The target is a DUF1893 domain-containing protein from a Candidatus Bathyarchaeota archaeon.

Target sequence: MTIKLDLEIAKDALRKKNLTLVIVKEARVILESRVHGVSAFLEALESLGAKMKGASVADRVVGKAVALLCIHAGVQAVYTITLSLKAKQLLEKHAIYLEWETVVDRILNASGTDVCPFEKAVMETDDPREAYEKLKAFQNQKNAMSSDTKSLYP

Starting minibinder sequence: SLTPEEREDLELAAAVFRRFQREYRRKRRAGELTPEERREYLEMMRFVMRHFAKLGVYVKGDESRYDDDEREVAEEFRREAERRGLREIDV

Backbone model:
Amino acid sequence: MTIKLDLEIAKDALRKKNLTLVIVKEARVILESRVHGVSAFLEALESLGAKMKGASVADRVVGKAVALLCIHAGVQAVYTITLSLKAKQLLEKHAIYLEWETVVDRILNASGTDVCPFEKAVMETDDPREAYEKLKAFQNQKNAMSSDTKSLYP
Amino acid sequence: SLTPEEREDLELAAAVFRRFQREYRRKRRAGELTPEERREYLEMMRFVMRHFAKLGVYVKGDESRYDDDEREVAEEFRREAERRGLREIDV
Repeated sequence: MTIKLDLEIAKDALRKKNLTLVIVKEARVILESRVHGVSAFLEALESLGAKMKGASVADRVVGKAVALLCIHAGVQAVYTITLSLKAKQLLEKHAIYLEWETVVDRILNASGTDVCPFEKAVMETDDPREAYEKLKAFQNQKNAMSSDTKSLYP
Repeated sequence: SLTPEEREDLELAAAVFRRFQREYRRKRRAGELTPEERREYLEMMRFVMRHFAKLGVYVKGDESRYDDDEREVAEEFRREAERRGLREIDV
């Protein structure tokens, strides 16, 4: 009932405002982002926490990594422009309502030369909890390499 | 009063709801509306109007086009708006 309303709100916001990620719950937009990639979704999940349960997600690109994060978070509906075949299989298996424009075999990196690094990080698991832990670890490793880590303590 | 973010959310939800309302009315006119579709639409209308009431407003719809079921739902929320002193707006 409210699934279709919330998902349409998310789709409209994504397109109208040229966003990459929109999350809607109970007819209210609770997150908008223009940051591309799995990192933005992972940060959204950590920021929203329990609010993700029953939320509807519009994301321009959904591969295996984002699909497993949606399943882990208890998302009720997903819309995407570009959906990987594995993501489609996982979301359908977990009965998450799904709409998409295009299905592709795999999600590539920005240059189109190789599989997206986040997709590689979850290549060997279909377990949502394990995927979440692997994606968090990968994100933390990236952040440590790109920032000053000398101030790890308050 | 509504923050800019609340106004934007309200306007977006209203625009999306109007698309479902047009489809409901099209099916009703064509004799294609099932009892389940009618129930689902009216539940969606109640949900949207409840959401607006939580924001402290009553959104005036196109009441000239309401069928009896829509009018009943709208009257319920109009009475609540009067009781609570909610601000009437047009979107």

All structures and binding outcomes described here come from computation, and none has been measured experimentally.

The first mutant combines V16N, F20Q and F47H, and is predicted to bind far worse than the starting design, which serves as the template until a mutant improves on it. In the template, binder V16 and F20 cover target K4, L5, E8, I9 and D12, while F47 lies against target T2, L5, E26 and A27. With all three made polar, the binder can no longer be placed reliably. Loss of hydrophobic cover around target L5 is a likely cause, although no single edit can be blamed.

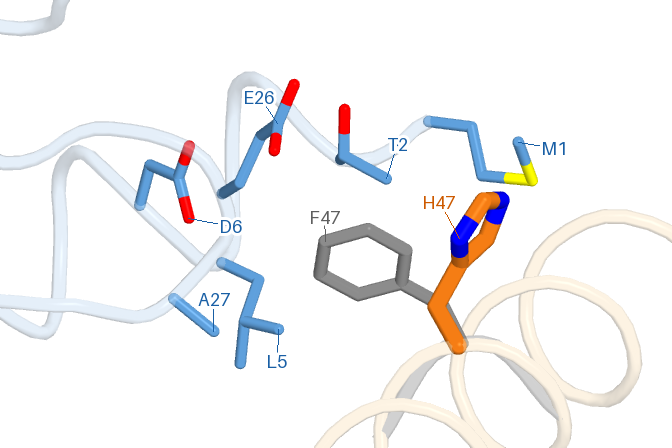
F47H, with the mutant laid onto the template's pose, showing the old side chain in gray, the new in orange and target M1, T2, L5, D6, E26 and A27 in blue. These views use one predicted model apiece and draw its polar contacts as dashes; the discussion ignores those that don't recur across predictions.

If E8Y, E40Y and H51R were made together, binding would probably be severely compromised. Binder E8 originally pairs with target K17, E40 grazes target M1, and H51 rests on target A27. Tyrosine cannot preserve the salt bridge, and the larger side chains may fit poorly, but the mutant yields no dependable structure in which to check either explanation.

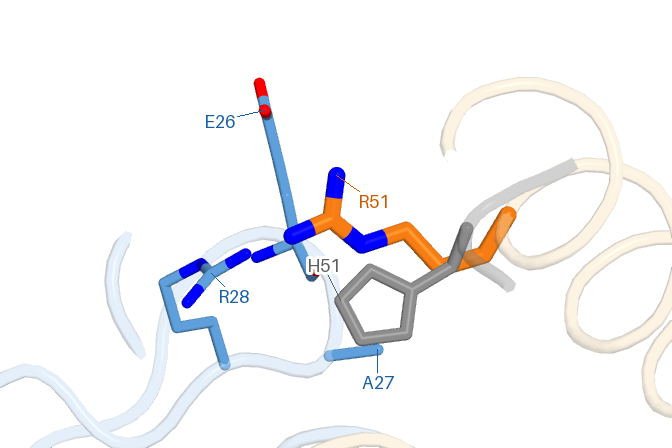
H51R beside target E26, A27 and R28.

F47Y appears highly beneficial to predicted binding. The ring, on the binder's second helix, keeps its contacts with target T2, L5, E26 and A27, and the residue now hydrogen-bonds to target D6 and the backbone of A27. The added hydroxyl presumably satisfies polar groups at the edge of a hydrophobic patch without sacrificing packing. Elsewhere, binder D9 and H51 engage target R28, while binder L12 leaves target A13. This mutant becomes the template.

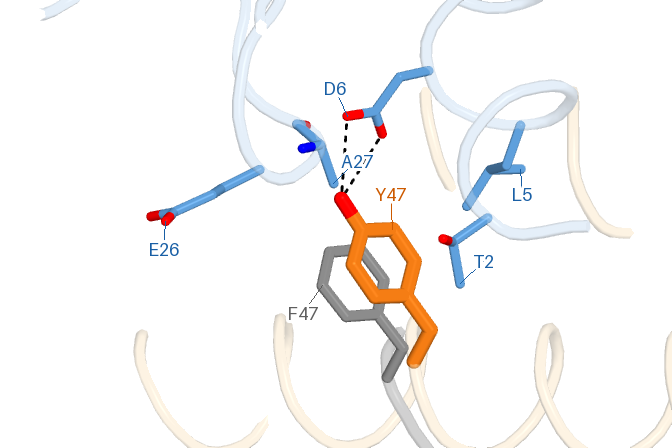
F47Y among target T2, L5, D6, E26 and A27.

For binding to the target, R19Y is computed to be very harmful. R19, on the binder's first helix, forms salt bridges with target E8 and D12. The tyrosine instead meets target A137 and F138, with the binder docked differently. This suggests that the charge pairing helps to locate the helix on its site.

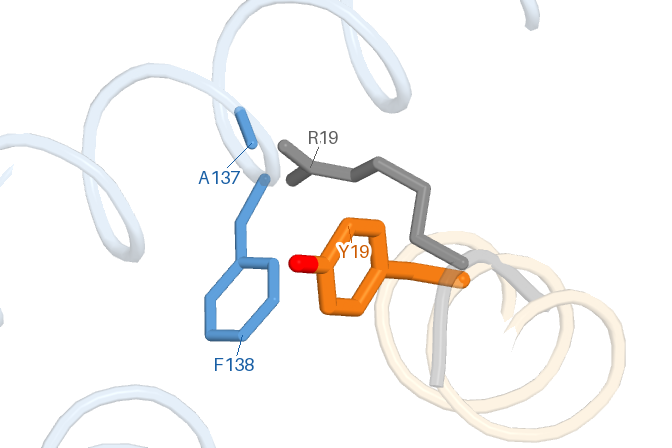
R19Y near target A137 and F138, with the template binder laid onto the mutant's pose.

With H51S, binding is expected to improve. Histidine lies against target A27 and R28, whereas serine hydrogen-bonds to the backbone of target E26. Binder Y47 shifts its backbone hydrogen bond from target A27 to E26, binder K54 gains a salt bridge to that glutamate, and binder L55 meets target R28. Binder L12 loses contact with target D12, but a repulsion between binder E8 and target E32 also disappears. The smaller residue may let the second helix settle against the target loop. H51S joins F47Y in the template.

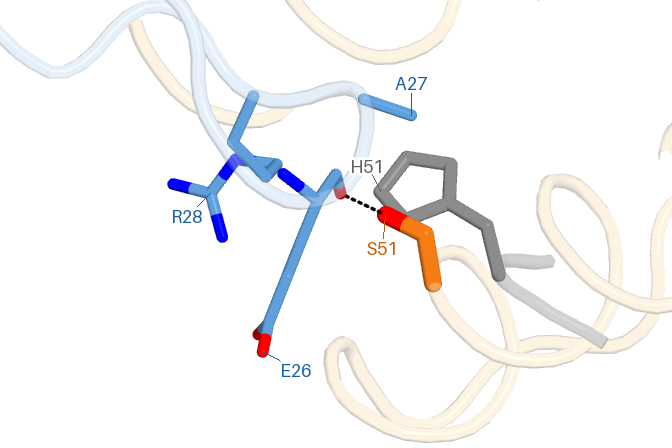
H51S beside target E26, A27 and R28.

Together, E40R, Y47Q and L55N appear strongly detrimental to modelled binding. Binder position 40 loses target M1, and N55 only brushes target R28, against which leucine packed. Q47 retains only target T2, giving up the tyrosine's other packing and its hydrogen bonds. Binder S51 also loses its hydrogen bond, and a new salt bridge from binder D9 to target K17 does not compensate. Removal of the ring plausibly matters, but its share is not isolated.

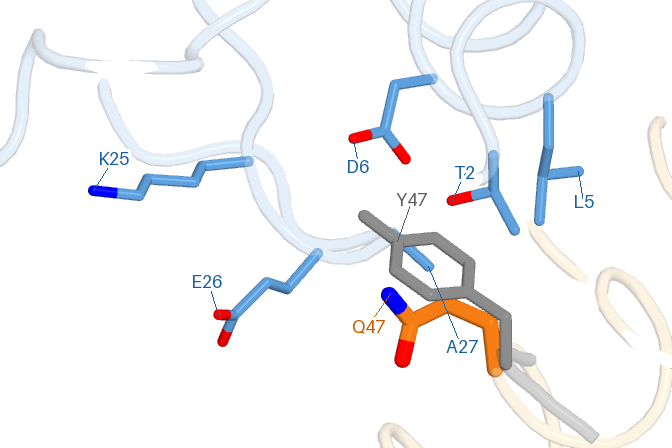
Y47Q among target T2, L5, D6, K25, E26 and A27.

The combination of E8R, V16M and V48E is predicted to do great harm to binding. Reversing the charge at binder position 8 removes the salt bridge to target K17. M16 keeps the valine's contacts with target E8, I9 and D12, but not L5. Binder E48 still touches target L5, now setting a carboxylate against a hydrophobic side chain, which is probably costly. Any of these changes could contribute.

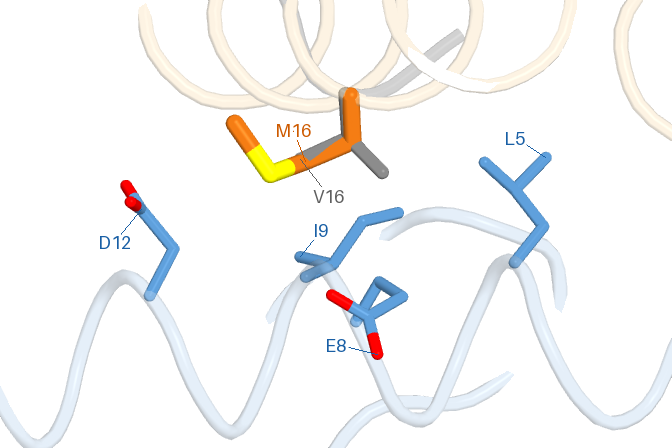
V16M facing target L5, E8, I9 and D12.

If R18K were made, predicted binding would be essentially untouched. Neither arginine nor lysine makes a lasting contact with the target from this first-helix position, and the positive charge is conserved. The template keeps R18.

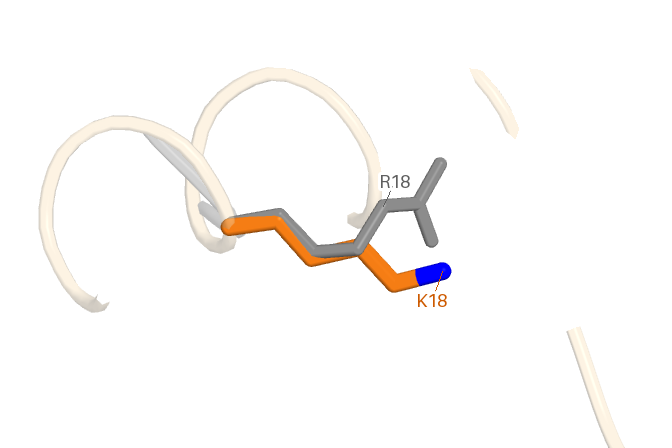
R18K, with no target residue near enough to be drawn.

R19G appears detrimental to computed binding. Glycine gives up the salt bridges to target E8 and D12 and offers nothing in their place; it may also destabilize the helix. Since both a large aromatic residue and the smallest residue fare worse here, the lost positive charge is the simplest shared explanation.

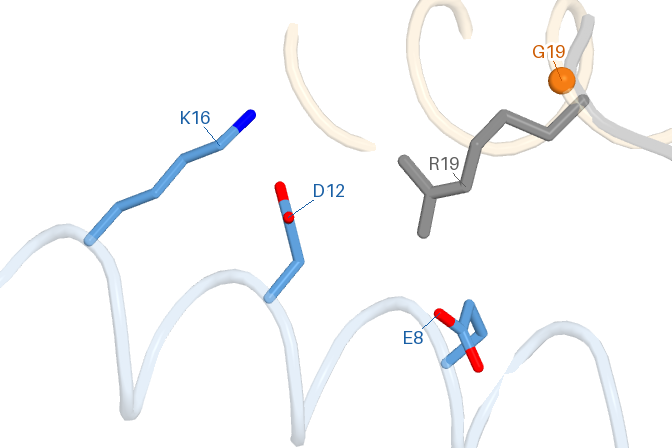
R19G opposite target E8, D12 and K16.

For binding to the target, M44R is predicted to be harmful. The methionine, on the binder's second helix, nestles against target M1 and L5. Arginine exchanges that packing for a hydrogen bond to the backbone of target M1, apparently a poor trade on this nonpolar surface.

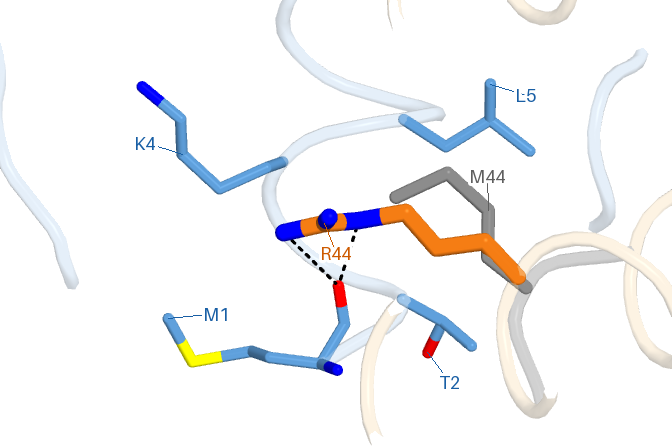
M44R near target M1, T2, K4 and L5.

Were V48I made, binding would be expected to stay about the same. Isoleucine rests on target L5 just as valine does, so the extra methyl group seems to be accommodated without benefit. The template is unchanged.

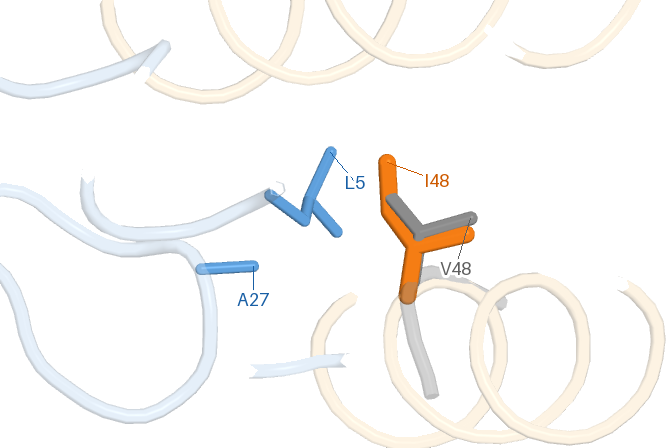
V48I beside target L5 and A27.

E43D appears inconsequential for predicted binding. Both acidic side chains merely skim target T2, consistent with a peripheral position. Binder Y47 loses its packing against target A27 at no evident cost, and the edit is not retained.

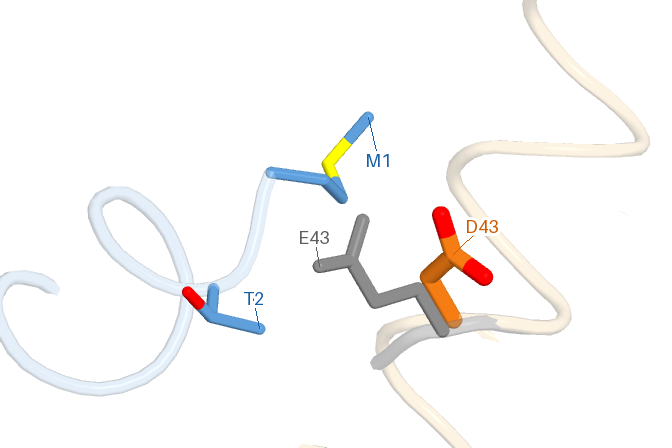
E43D near target M1 and T2.

Made together, V48I, F52W and D69E are computed to benefit binding. Binder position 48 stays on target L5, while positions 52 and 69, on the second and third helices, have no persistent target contact before or after. Binder V16 loses its contact with target L5. The contacts therefore do not explain the gain. Because V48I alone is neutral, the other edits or the combination may act indirectly, perhaps through the binder's own packing. All three enter the template.

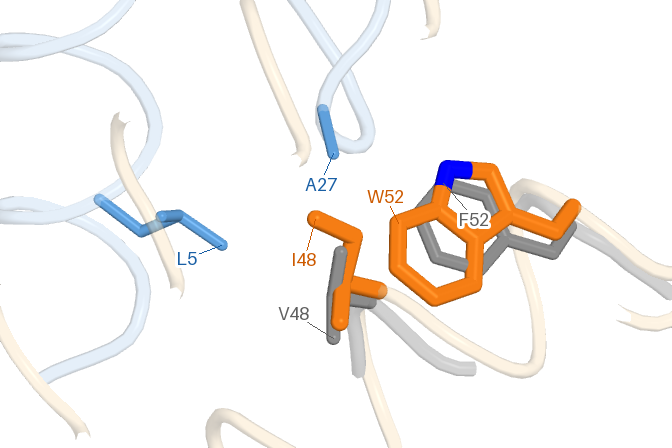
V48I and F52W with target L5 and A27.

If E40R, Y47E and S64D were introduced, predicted binding would be compromised. Binder position 40 still touches target M1, and loop position 64 remains out of contact. E47 keeps target T2, E26 and A27 and hydrogen-bonds to the A27 backbone, but it loses target L5 and brings a negative charge near D6, formerly the tyrosine's hydrogen-bond partner. Binder I48 moves from target L5 to A27, and binder S51 loses its bond to target E26. Repulsion and reduced cover of the leucine are plausible causes, though the edits are not separated.

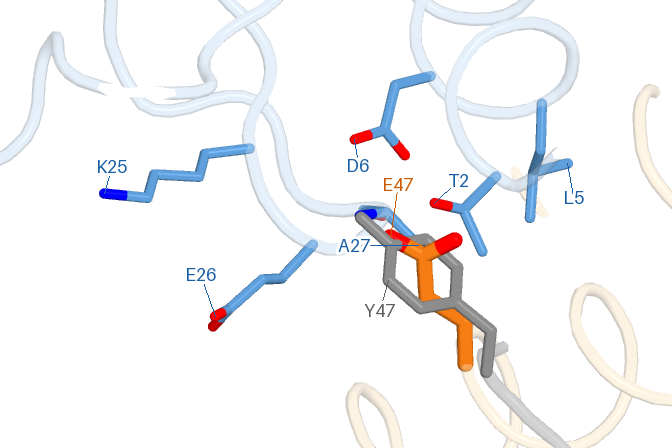
Y47E among target T2, L5, D6, K25, E26 and A27.

E40Q appears to make little difference to modelled binding. Glutamine lies against target M1 as glutamate does, suggesting that this contact does not require a negative charge. The template keeps E40.

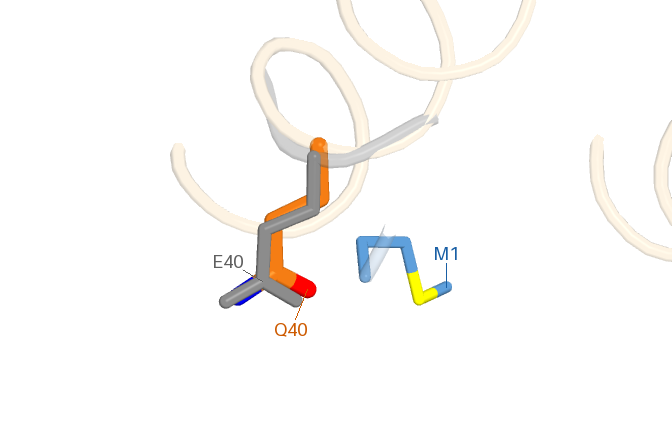
E40Q beside target M1.

The best design overall carries F47Y, V48I, H51S, F52W and D69E. It is predicted to bind far better than the starting design, and its interface is modelled with confidence.

Final sequence: SLTPEEREDLELAAAVFRRFQREYRRKRRAGELTPEERREYLEMMRYIMRSWAKLGVYVKGDESRYDDEEREVAEEFRREAERRGLREIDV

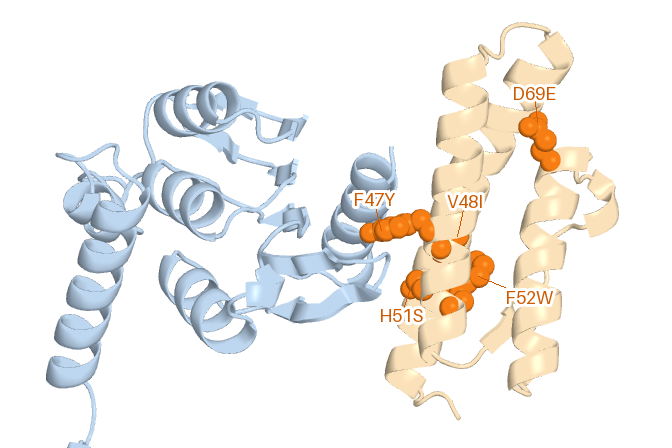
The whole final complex, with the target in pale blue, the binder in pale orange and the side chains that differ from the start as orange spheres.

The predictions favor a binder that covers the nonpolar surface around target M1, L5 and I9 and satisfies the polar groups bordering it. Hydrophobic side chains at binder positions 12, 16, 20, 44 and 48 supply the cover, with valine or isoleucine serving at 48. At 47 the favored residue is tyrosine, which packs on target L5 while hydrogen-bonding to D6 and the loop backbone. Arginine at 19 pairs with target E8 and D12. A small serine at 51 bonds to the backbone of target E26, accompanied by binder K54 and L55 on target E26 and R28. Binder W52 and E69 are supported only as a set with I48, and conservative changes at 18, 40 and 43 matter little. The predictions disfavor removing the charge at 19 or placing arginine at 44 and, on the less direct evidence of combined edits, making the hydrophobic contacts polar or putting an acid beside target D6.